Researcher: The target is a DUF1330 domain-containing protein from Vibrio.

Target sequence: MYLFCRQSVQDYQVWQDFFRVSTVVYEEAGLILKNVWKGESNNVFIIFKVENVKVAKAFIKSPATEKHREKAGVLTNEMHFMEEI

Starting nanobody, numbered sequentially along the chain: QVQLAETGGGLVQPGGARTLSCAASESVTKFFVTGWYRQAPGKPRELVAEIYIDGLLKYGDSLKGRFTISRDNAANTVNLQMNNLAPEDTALYYCNAQRYPRGAWYDYWGQGTQVTVSS

Modelled complex:
Amino acid sequence: MYLFCRQSVQDYQVWQDFFRVSTVVYEEAGLILKNVWKGESNNVFIIFKVENVKVAKAFIKSPATEKHREKAGVLTNEMHFMEEI
Amino acid sequence: QVQLAETGGGLVQPGGARTLSCAASESVTKFFVTGWYRQAPGKPRELVAEIYIDGLLKYGDSLKGRFTISRDNAANTVNLQMNNLAPEDTALYYCNAQRYPRGAWYDYWGQGTQVTVSS
Repeated sequence: MYLFCRQSVQDYQVWQDFFRVSTVVYEEAGLILKNVWKGESNNVFIIFKVENVKVAKAFIKSPATEKHREKAGVLTNEMHFMEEI
Repeated sequence: QVQLAETGGGLVQPGGARTLSCAASESVTKFFVTGWYRQAPGKPRELVAEIYIDGLLKYGDSLKGRFTISRDNAANTVNLQMNNLAPEDTALYYCNAQRYPRGAWYDYWGQGTQVTVSS
């Protein structure tokens, strides 16, 4: 099980600083970083391996997590849970 | 249950300095973010400063570089150095900390310490 995220961000450097400190939080939520890409027009693309779906889904939906995304300057957040075929 | 205790408040003359200290009942290295907030009478609570687990610092917009947050792991405190204090800085100052065990967010507040800046 994997989680794909596409985010548009207000400022890439601000986003990168918050993403760096948040890695330990993602791991506690069962989200193991696999890849991150800087796209065009302040888009970022992220793949996590999902080790605990129940914990990861609760973490993603939590108001506190949404507030932290806003602090990082995330303007839009598109997420897809995926299986390898 | 995490307990937070603020110290260092009191009466200060304009232009003075003061250090607030937040002592925690658990290691301050376990907090994702620790911050200082303030609330003046009749005003909403506002961010003063935050320090993140990796050392990233964030300050509220109204500070104008006069305040510095730091973490002292040996003393197990998070400190706010305030310089060039003005009457506008008069407020109740609160310590806040957040933990994230197993992806669940926990939010803790101290009781607050009063800082009063008067002529």

Modeller: Every structure and binding effect discussed here is computed, and none is measured.

Researcher: The first candidate has phenylalanine in place of Tyr52 in CDR2 and threonine in place of Trp105 in CDR3. How does it fare?

Modeller: It ranks far lower than the starting design, with no reliable bound structure. Tyr52 normally touches the target's Phe18 and Val21 and hydrogen-bonds to its Lys71. Trp105 lies against target residues Val25, Phe59, Ala64 and His68 and hydrogen-bonds to Thr65. Phenylalanine lacks the hydroxyl and threonine lacks the large ring, so either could be responsible. The starting design remains the parent sequence.

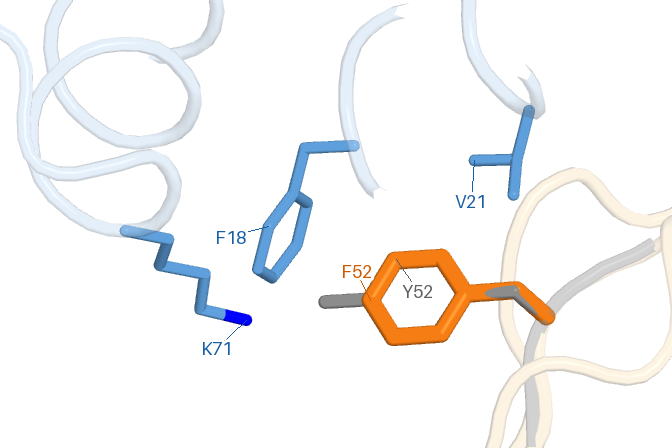
Phenylalanine in place of Tyr52, laid onto the parent's pose near target Phe18, Val21 and Lys71, with the old side chain gray, the new one orange and target residues blue. Throughout, dashed lines are the polar contacts of just the one model drawn; the discussion ignores those that don't recur across predictions.

Researcher: What about tyrosine in place of Gly103 together with glycine in place of Ala104, both in CDR3?

Modeller: This pair also ranks far lower, and its placement is uncertain. In the parent sequence, Gly103 forms a backbone-to-backbone hydrogen bond with the target's Glu28, while Ala104 has no consistent contact. Moving the glycine may reshape the loop, though this candidate cannot separate the two mutations.

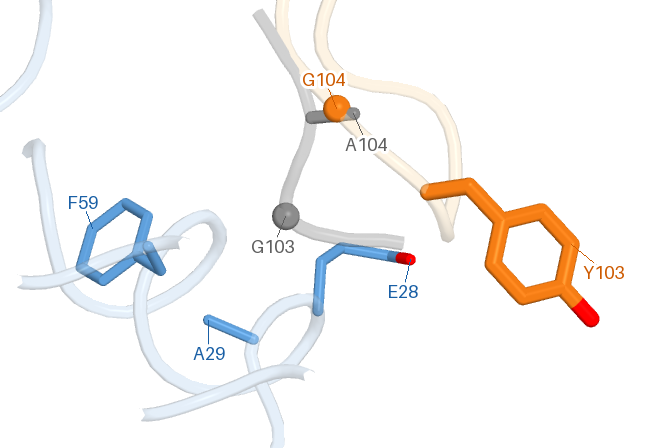
Tyrosine in place of Gly103 and glycine in place of Ala104, laid onto the parent's pose near target Glu28, Ala29 and Phe59.

Researcher: And proline in place of Asp54, in CDR2?

Modeller: It ranks far below the parent sequence. Asp54 makes a salt bridge with the target's Arg20 and touches its Val21, whereas the proline version has no dependable docking. Proline restricts the backbone and has no amide hydrogen to donate, so I suspect it distorts the CDR2 turn.

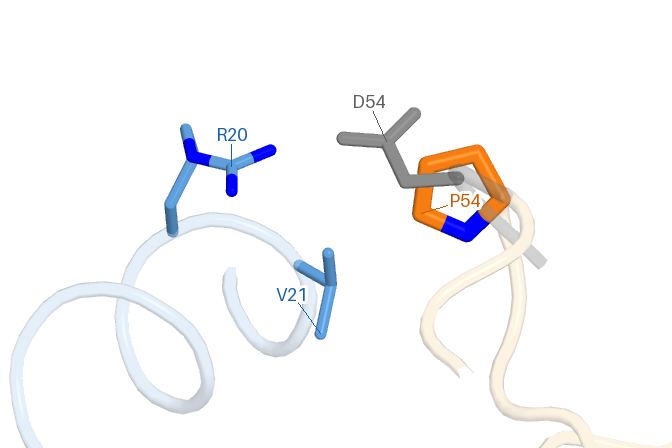
Proline in place of Asp54, with target Arg20 and Val21.

Researcher: What happens with isoleucine in place of Trp105?

Modeller: The candidate ranks much lower, and the complex becomes uncertain. Isoleucine is hydrophobic, but it probably cannot span the target surface from Val25 and Phe59 to Ala64 and His68 as the indole ring does. It also has no side-chain donor for the hydrogen bond to Thr65.

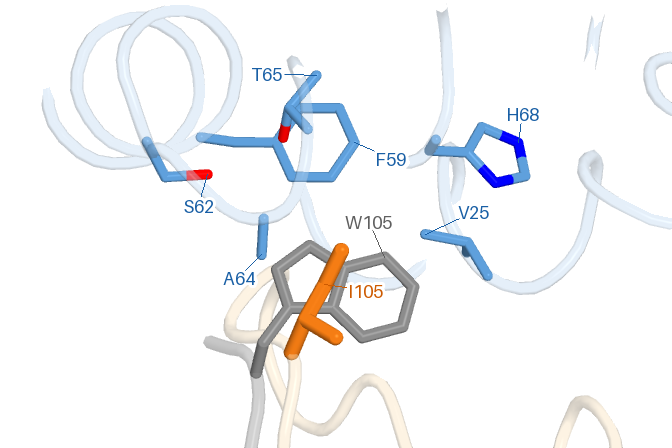
Isoleucine in place of Trp105, with target Val25, Phe59, Ser62, Ala64, Thr65 and His68.

Researcher: How does leucine in place of Tyr100, in CDR3, compare?

Modeller: It ranks about level, so the parent sequence keeps its tyrosine. Tyr100 rests against the target's Val24, Val25 and Glu28. Leucine retains Val25, gives up Val24 and Glu28, and reaches Phe59. That looks like an even trade, suggesting that nonpolar bulk matters more here than the ring or its hydroxyl.

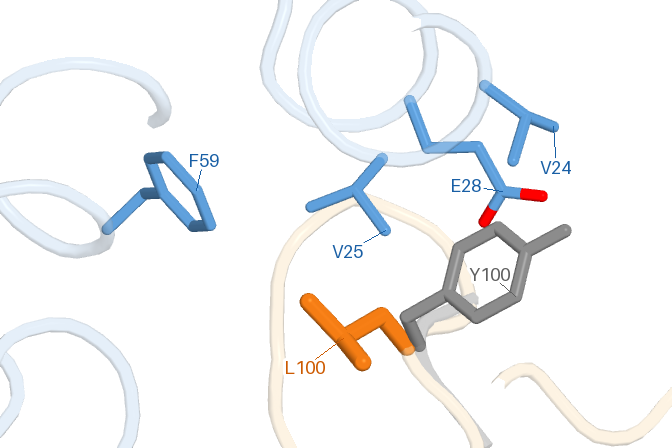
Leucine in place of Tyr100, with target Val24, Val25, Glu28 and Phe59.

Researcher: Next is threonine in place of Arg102, also in CDR3.

Modeller: That ranks far lower, without a trustworthy binding arrangement. Arg102 makes a backbone hydrogen bond with the target's Glu28, which threonine could in principle keep, so the contacts alone don't explain the drop. Threonine's branching near the backbone may alter the loop, or arginine's positive charge may suit the acidic surroundings.

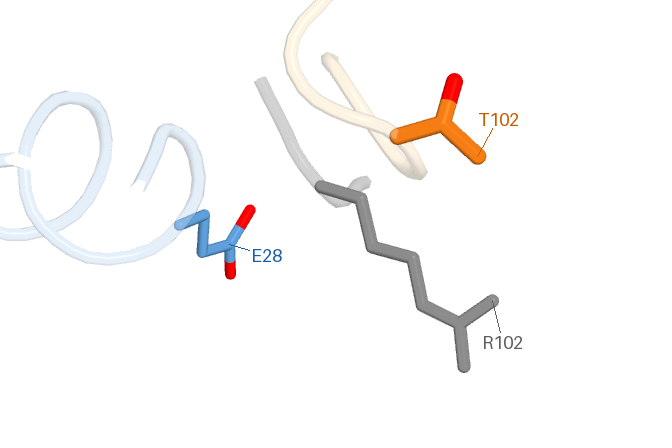
Threonine in place of Arg102, with target Glu28.

Researcher: And valine in place of Arg102?

Modeller: Valine ranks far lower too, again leaving the complex unresolved. Like threonine, it is short, uncharged and branched at the beta carbon. Since a polar and a nonpolar residue fare alike, the loop near the target's Glu28 may depend on arginine's length, charge or backbone preferences.

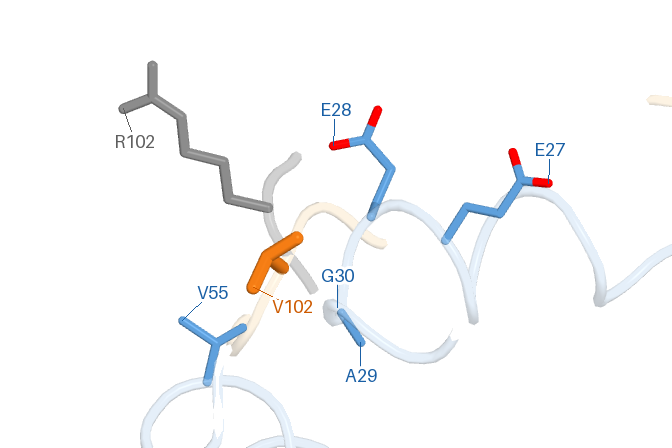
Valine in place of Arg102, laid onto the parent's pose near target Glu27, Glu28, Ala29, Gly30 and Val55.

Researcher: What does glycine in place of Glu50, in CDR2, do?

Modeller: The candidate ranks much lower and has no credible placement. Glu50 forms a salt bridge with the target's Lys71. Glycine removes that charge partner and makes the binder's strand more flexible, either of which could weaken predicted binding.

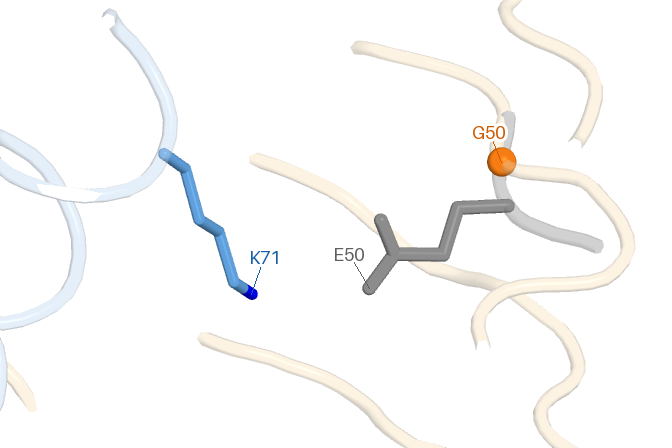
Glycine in place of Glu50, with target Lys71.

Researcher: What about tyrosine in place of Gly103 alone, with Ala104 retained?

Modeller: It ranks far lower, so this mutation is sufficient for a drop like that of the earlier pair. The bound geometry is again uncertain. Gly103 brings its backbone right up to that of the target's Glu28, and a large side chain may either crowd that approach or disfavor the loop shape it needs.

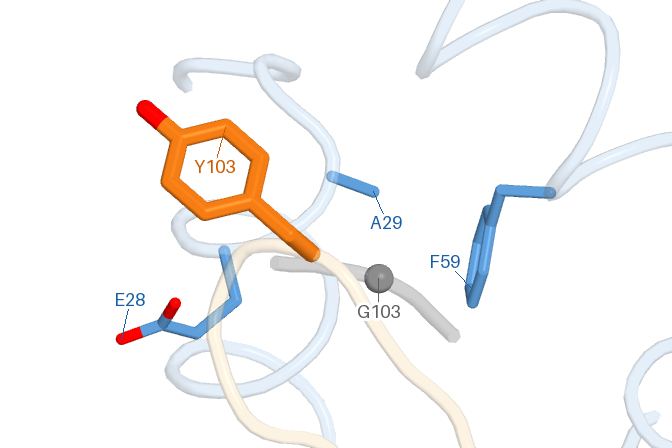
Tyrosine in place of Gly103, laid onto the parent's pose near target Glu28, Ala29 and Phe59.

Researcher: Now take tyrosine in place of Phe32 in CDR1, with asparagine in place of Lys58 in CDR2.

Modeller: This candidate ranks far higher and becomes the parent sequence. Tyr32 keeps phenylalanine's contacts with the target's Val21, Val25 and His68, and adds Ser22, including a hydrogen bond. Asn58 touches the target's Phe18, as lysine does. Elsewhere in the binder, Leu56 gains contact with Phe18, and Tyr52 loses its hydrogen bond to Lys71. The added hydroxyl may help, as may removing a positive charge near Lys71, but neither mutation can take the credit separately.

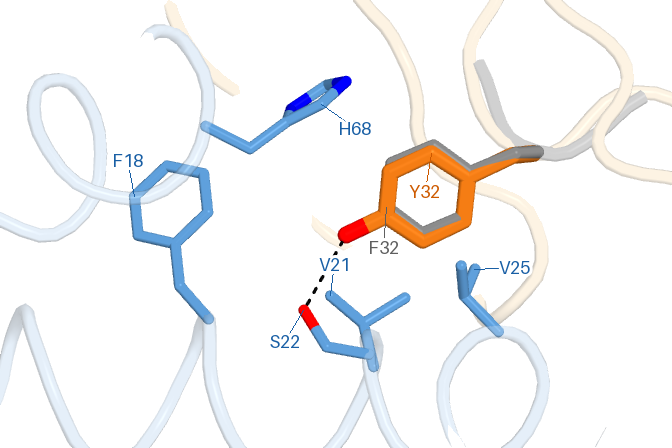
Tyrosine in place of Phe32, with target Phe18, Val21, Ser22, Val25 and His68.

Researcher: On that background, how does arginine in place of Gln98, in CDR3, do?

Modeller: It ranks far lower, and no clear complex emerges. Gln98 hydrogen-bonds to the target's His68 using a neutral amide. Arginine is longer, cannot accept a hydrogen bond through its side chain, and brings positive charge toward the target's Lys71, so it is plausibly a poor match in both shape and charge.

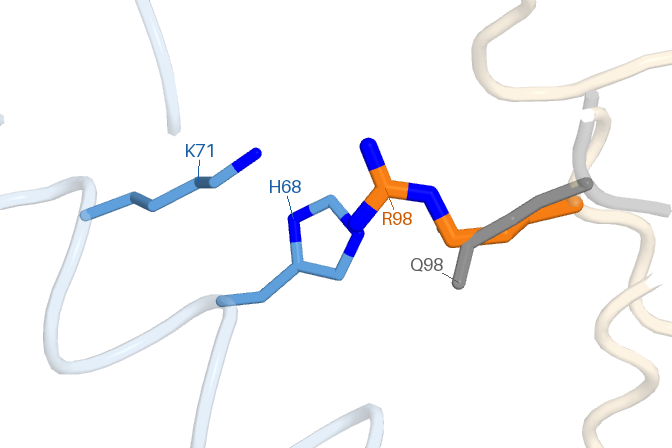
Arginine in place of Gln98, with target His68 and Lys71.

Researcher: What about arginine in place of Tyr32, combined with leucine in place of Pro101 in CDR3?

Modeller: Together they rank far below the parent sequence, with no settled pose. Tyr32 sits among the target's Val21, Ser22, Val25 and His68, while Pro101 only grazes its Glu28. A charge on that largely nonpolar patch could be costly, and losing proline could loosen CDR3. This candidate doesn't distinguish those explanations.

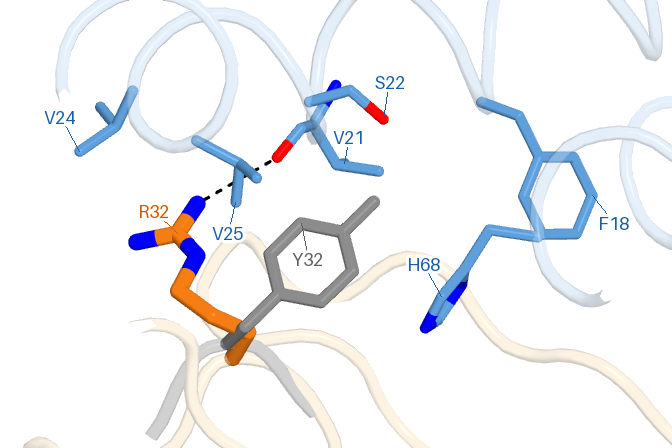
Arginine in place of Tyr32, with target Phe18, Val21, Ser22, Val24, Val25 and His68.

Researcher: And asparagine in place of Asp54?

Modeller: It ranks higher, and the mutation joins the parent sequence. Asn54 still touches the target's Val21, but the salt bridge to Arg20 disappears, as does the hydrogen bond from the binder's Tyr32 to the target's Ser22. Those losses don't explain a gain. Perhaps a neutral amide is easier to bury beside Val21 while preserving the turn. It also suggests that proline's problem here goes beyond the missing charge.

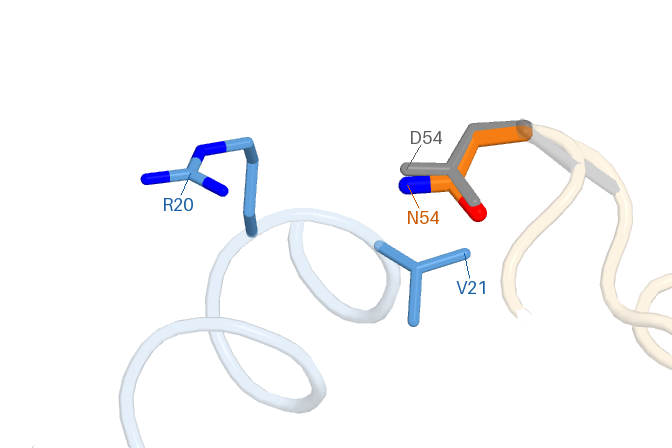
Asparagine in place of Asp54, with target Arg20 and Val21.

Researcher: How does leucine in place of Gly103 fare?

Modeller: Leucine ranks far lower, and its docking is unreliable. An aliphatic side chain thus does as poorly as tyrosine at the position that hydrogen-bonds to the backbone of the target's Glu28. I infer that this turn needs glycine's small size or its conformational freedom.

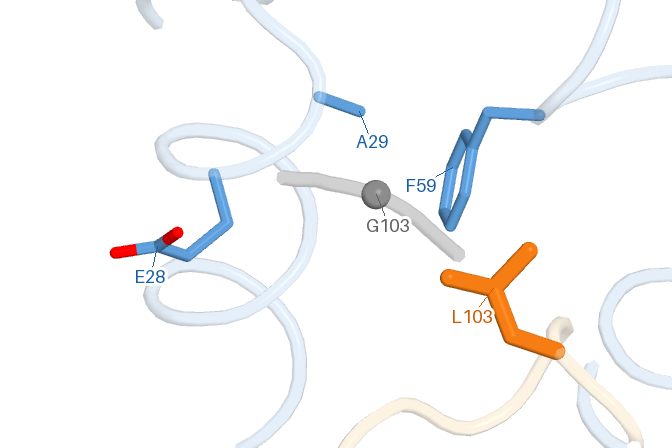
Leucine in place of Gly103, laid onto the parent's pose near target Glu28, Ala29 and Phe59.

Researcher: What happens with aspartate in place of Tyr100?

Modeller: The candidate ranks much lower and lacks a well-defined complex. Tyr100 covers the target's Val24, Val25 and Glu28. Aspartate offers little nonpolar surface to the valines and puts a negative charge near the glutamate. Given that leucine is tolerated, this position appears to need hydrophobic character.

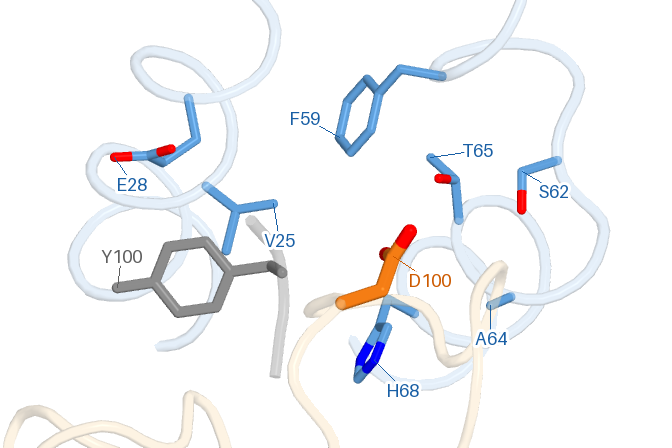
Aspartate in place of Tyr100, laid onto the parent's pose near target Val25, Glu28, Phe59, Ser62, Ala64, Thr65 and His68.

Researcher: And arginine in place of Tyr32, leaving Pro101 unchanged?

Modeller: This ranks far lower, so arginine needs no second mutation to produce the drop. The prediction offers no firm placement. Both phenylalanine and tyrosine fit against the target's Val21, Val25 and His68, which suggests that the site prefers a flat, neutral ring to a flexible, charged chain.

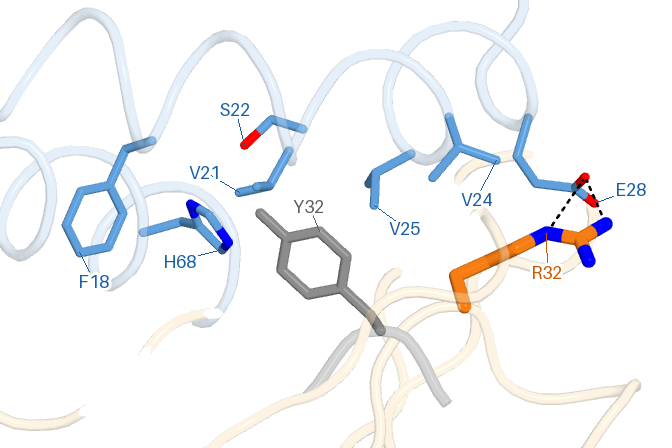
Arginine in place of Tyr32, with target Phe18, Val21, Ser22, Val24, Val25, Glu28 and His68.

Researcher: What about glutamate in place of Leu56, in CDR2?

Modeller: It ranks far beneath the parent sequence, with the binding mode in doubt. Leu56 leans against the target's Asp17 and Phe18. Glutamate would probably repel the aspartate and provide a poorer surface for the phenyl ring.

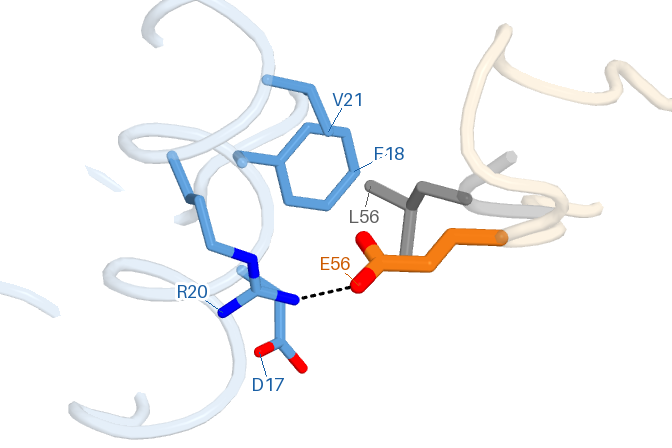
Glutamate in place of Leu56, with target Asp17, Phe18, Arg20 and Val21.

Researcher: And glutamate in place of Tyr52?

Modeller: That candidate ranks far lower as well, with no convincing pose. Tyr52 lies against the target's Phe18 and Val21. Although its Lys71 is nearby as a possible charge partner, exchanging an aromatic ring for a carboxylate on this hydrophobic surface likely costs more than it could return.

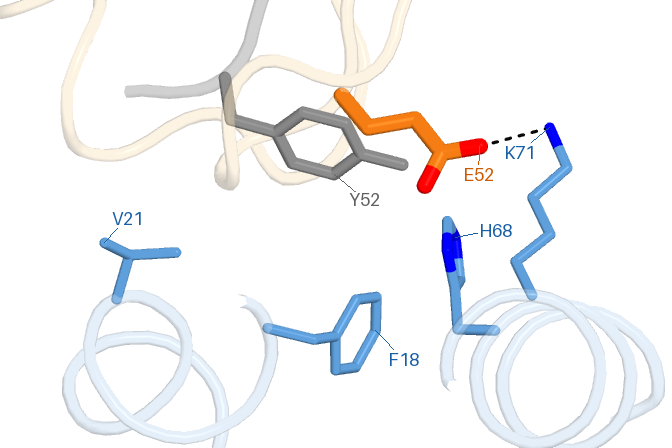
Glutamate in place of Tyr52, with target Phe18, Val21, His68 and Lys71.

Researcher: How does tyrosine in place of Asn58 compare?

Modeller: It ranks higher and is carried forward. Asn58 by now only brushes the target's Phe18, whereas Tyr58 rests against both Phe18 and Lys71, probably filling space that the shorter residue leaves open. Other binder contacts shift too: Tyr52 gains contact and a hydrogen bond with the target's His68, and Tyr32 reaches Val24, while Tyr100 loses Val24 and Trp105 loses Val25. Some of the benefit may come from that resettling.

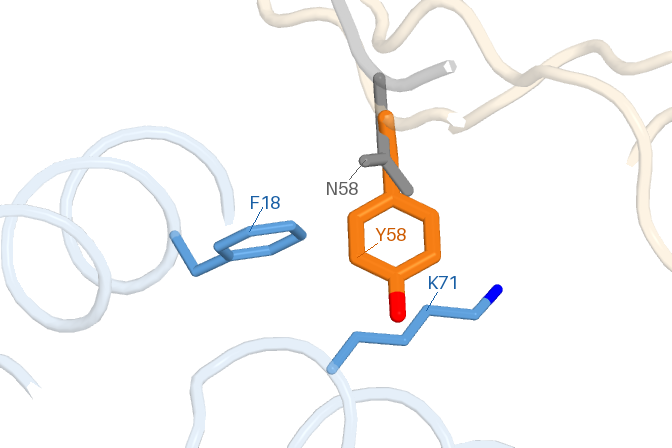
Tyrosine in place of Asn58, with target Phe18 and Lys71.

Researcher: Which design comes out best overall?

Modeller: That last candidate, which ranks far higher than the starting design and has a confidently predicted interface. It carries tyrosine in place of Phe32, asparagine in place of Asp54 and tyrosine in place of Lys58.

Final sequence: QVQLAETGGGLVQPGGARTLSCAASESVTKFYVTGWYRQAPGKPRELVAEIYINGLLYYGDSLKGRFTISRDNAANTVNLQMNNLAPEDTALYYCNAQRYPRGAWYDYWGQGTQVTVSS

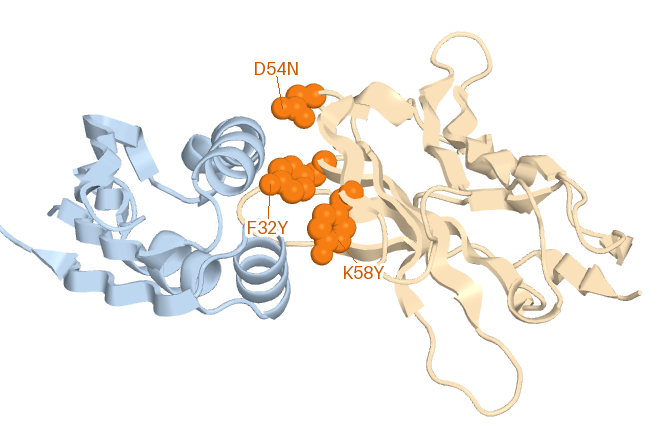
The whole final complex, with the target pale blue, the binder pale orange and side chains that differ from the start shown as orange spheres.

Researcher: So what does this target want from a binder?

Modeller: The predictions favor aromatic and nonpolar side chains over a largely helical face. The binder's Tyr32 covers the target's Val21, Ser22, Val24, Val25 and His68. Its Tyr52, Leu56 and Tyr58 gather around the target's Phe18, and its Ile53 meets Val24. In CDR3, Trp105 supplies a broad ring against target Phe59, Ala64 and His68, plus a hydrogen bond to Thr65. Position 100, facing the target's Val25 and Phe59, accepts tyrosine or leucine.

Among the polar positions, the predictions favor keeping binder Glu50 opposite target Lys71, and binder Gln98 opposite target His68. Arg102 and Gly103 are best retained where CDR3 meets the target's Glu28. At binder position 54, neutral asparagine is preferred even at the cost of a salt bridge.

They disfavor arginine at binder positions 32 and 98, acidic residues at 52, 56 and 100, and proline at 54. Also to be avoided are glycine at 50, short branched residues at 102, bulky ones at 103, and a smaller side chain in place of Trp105.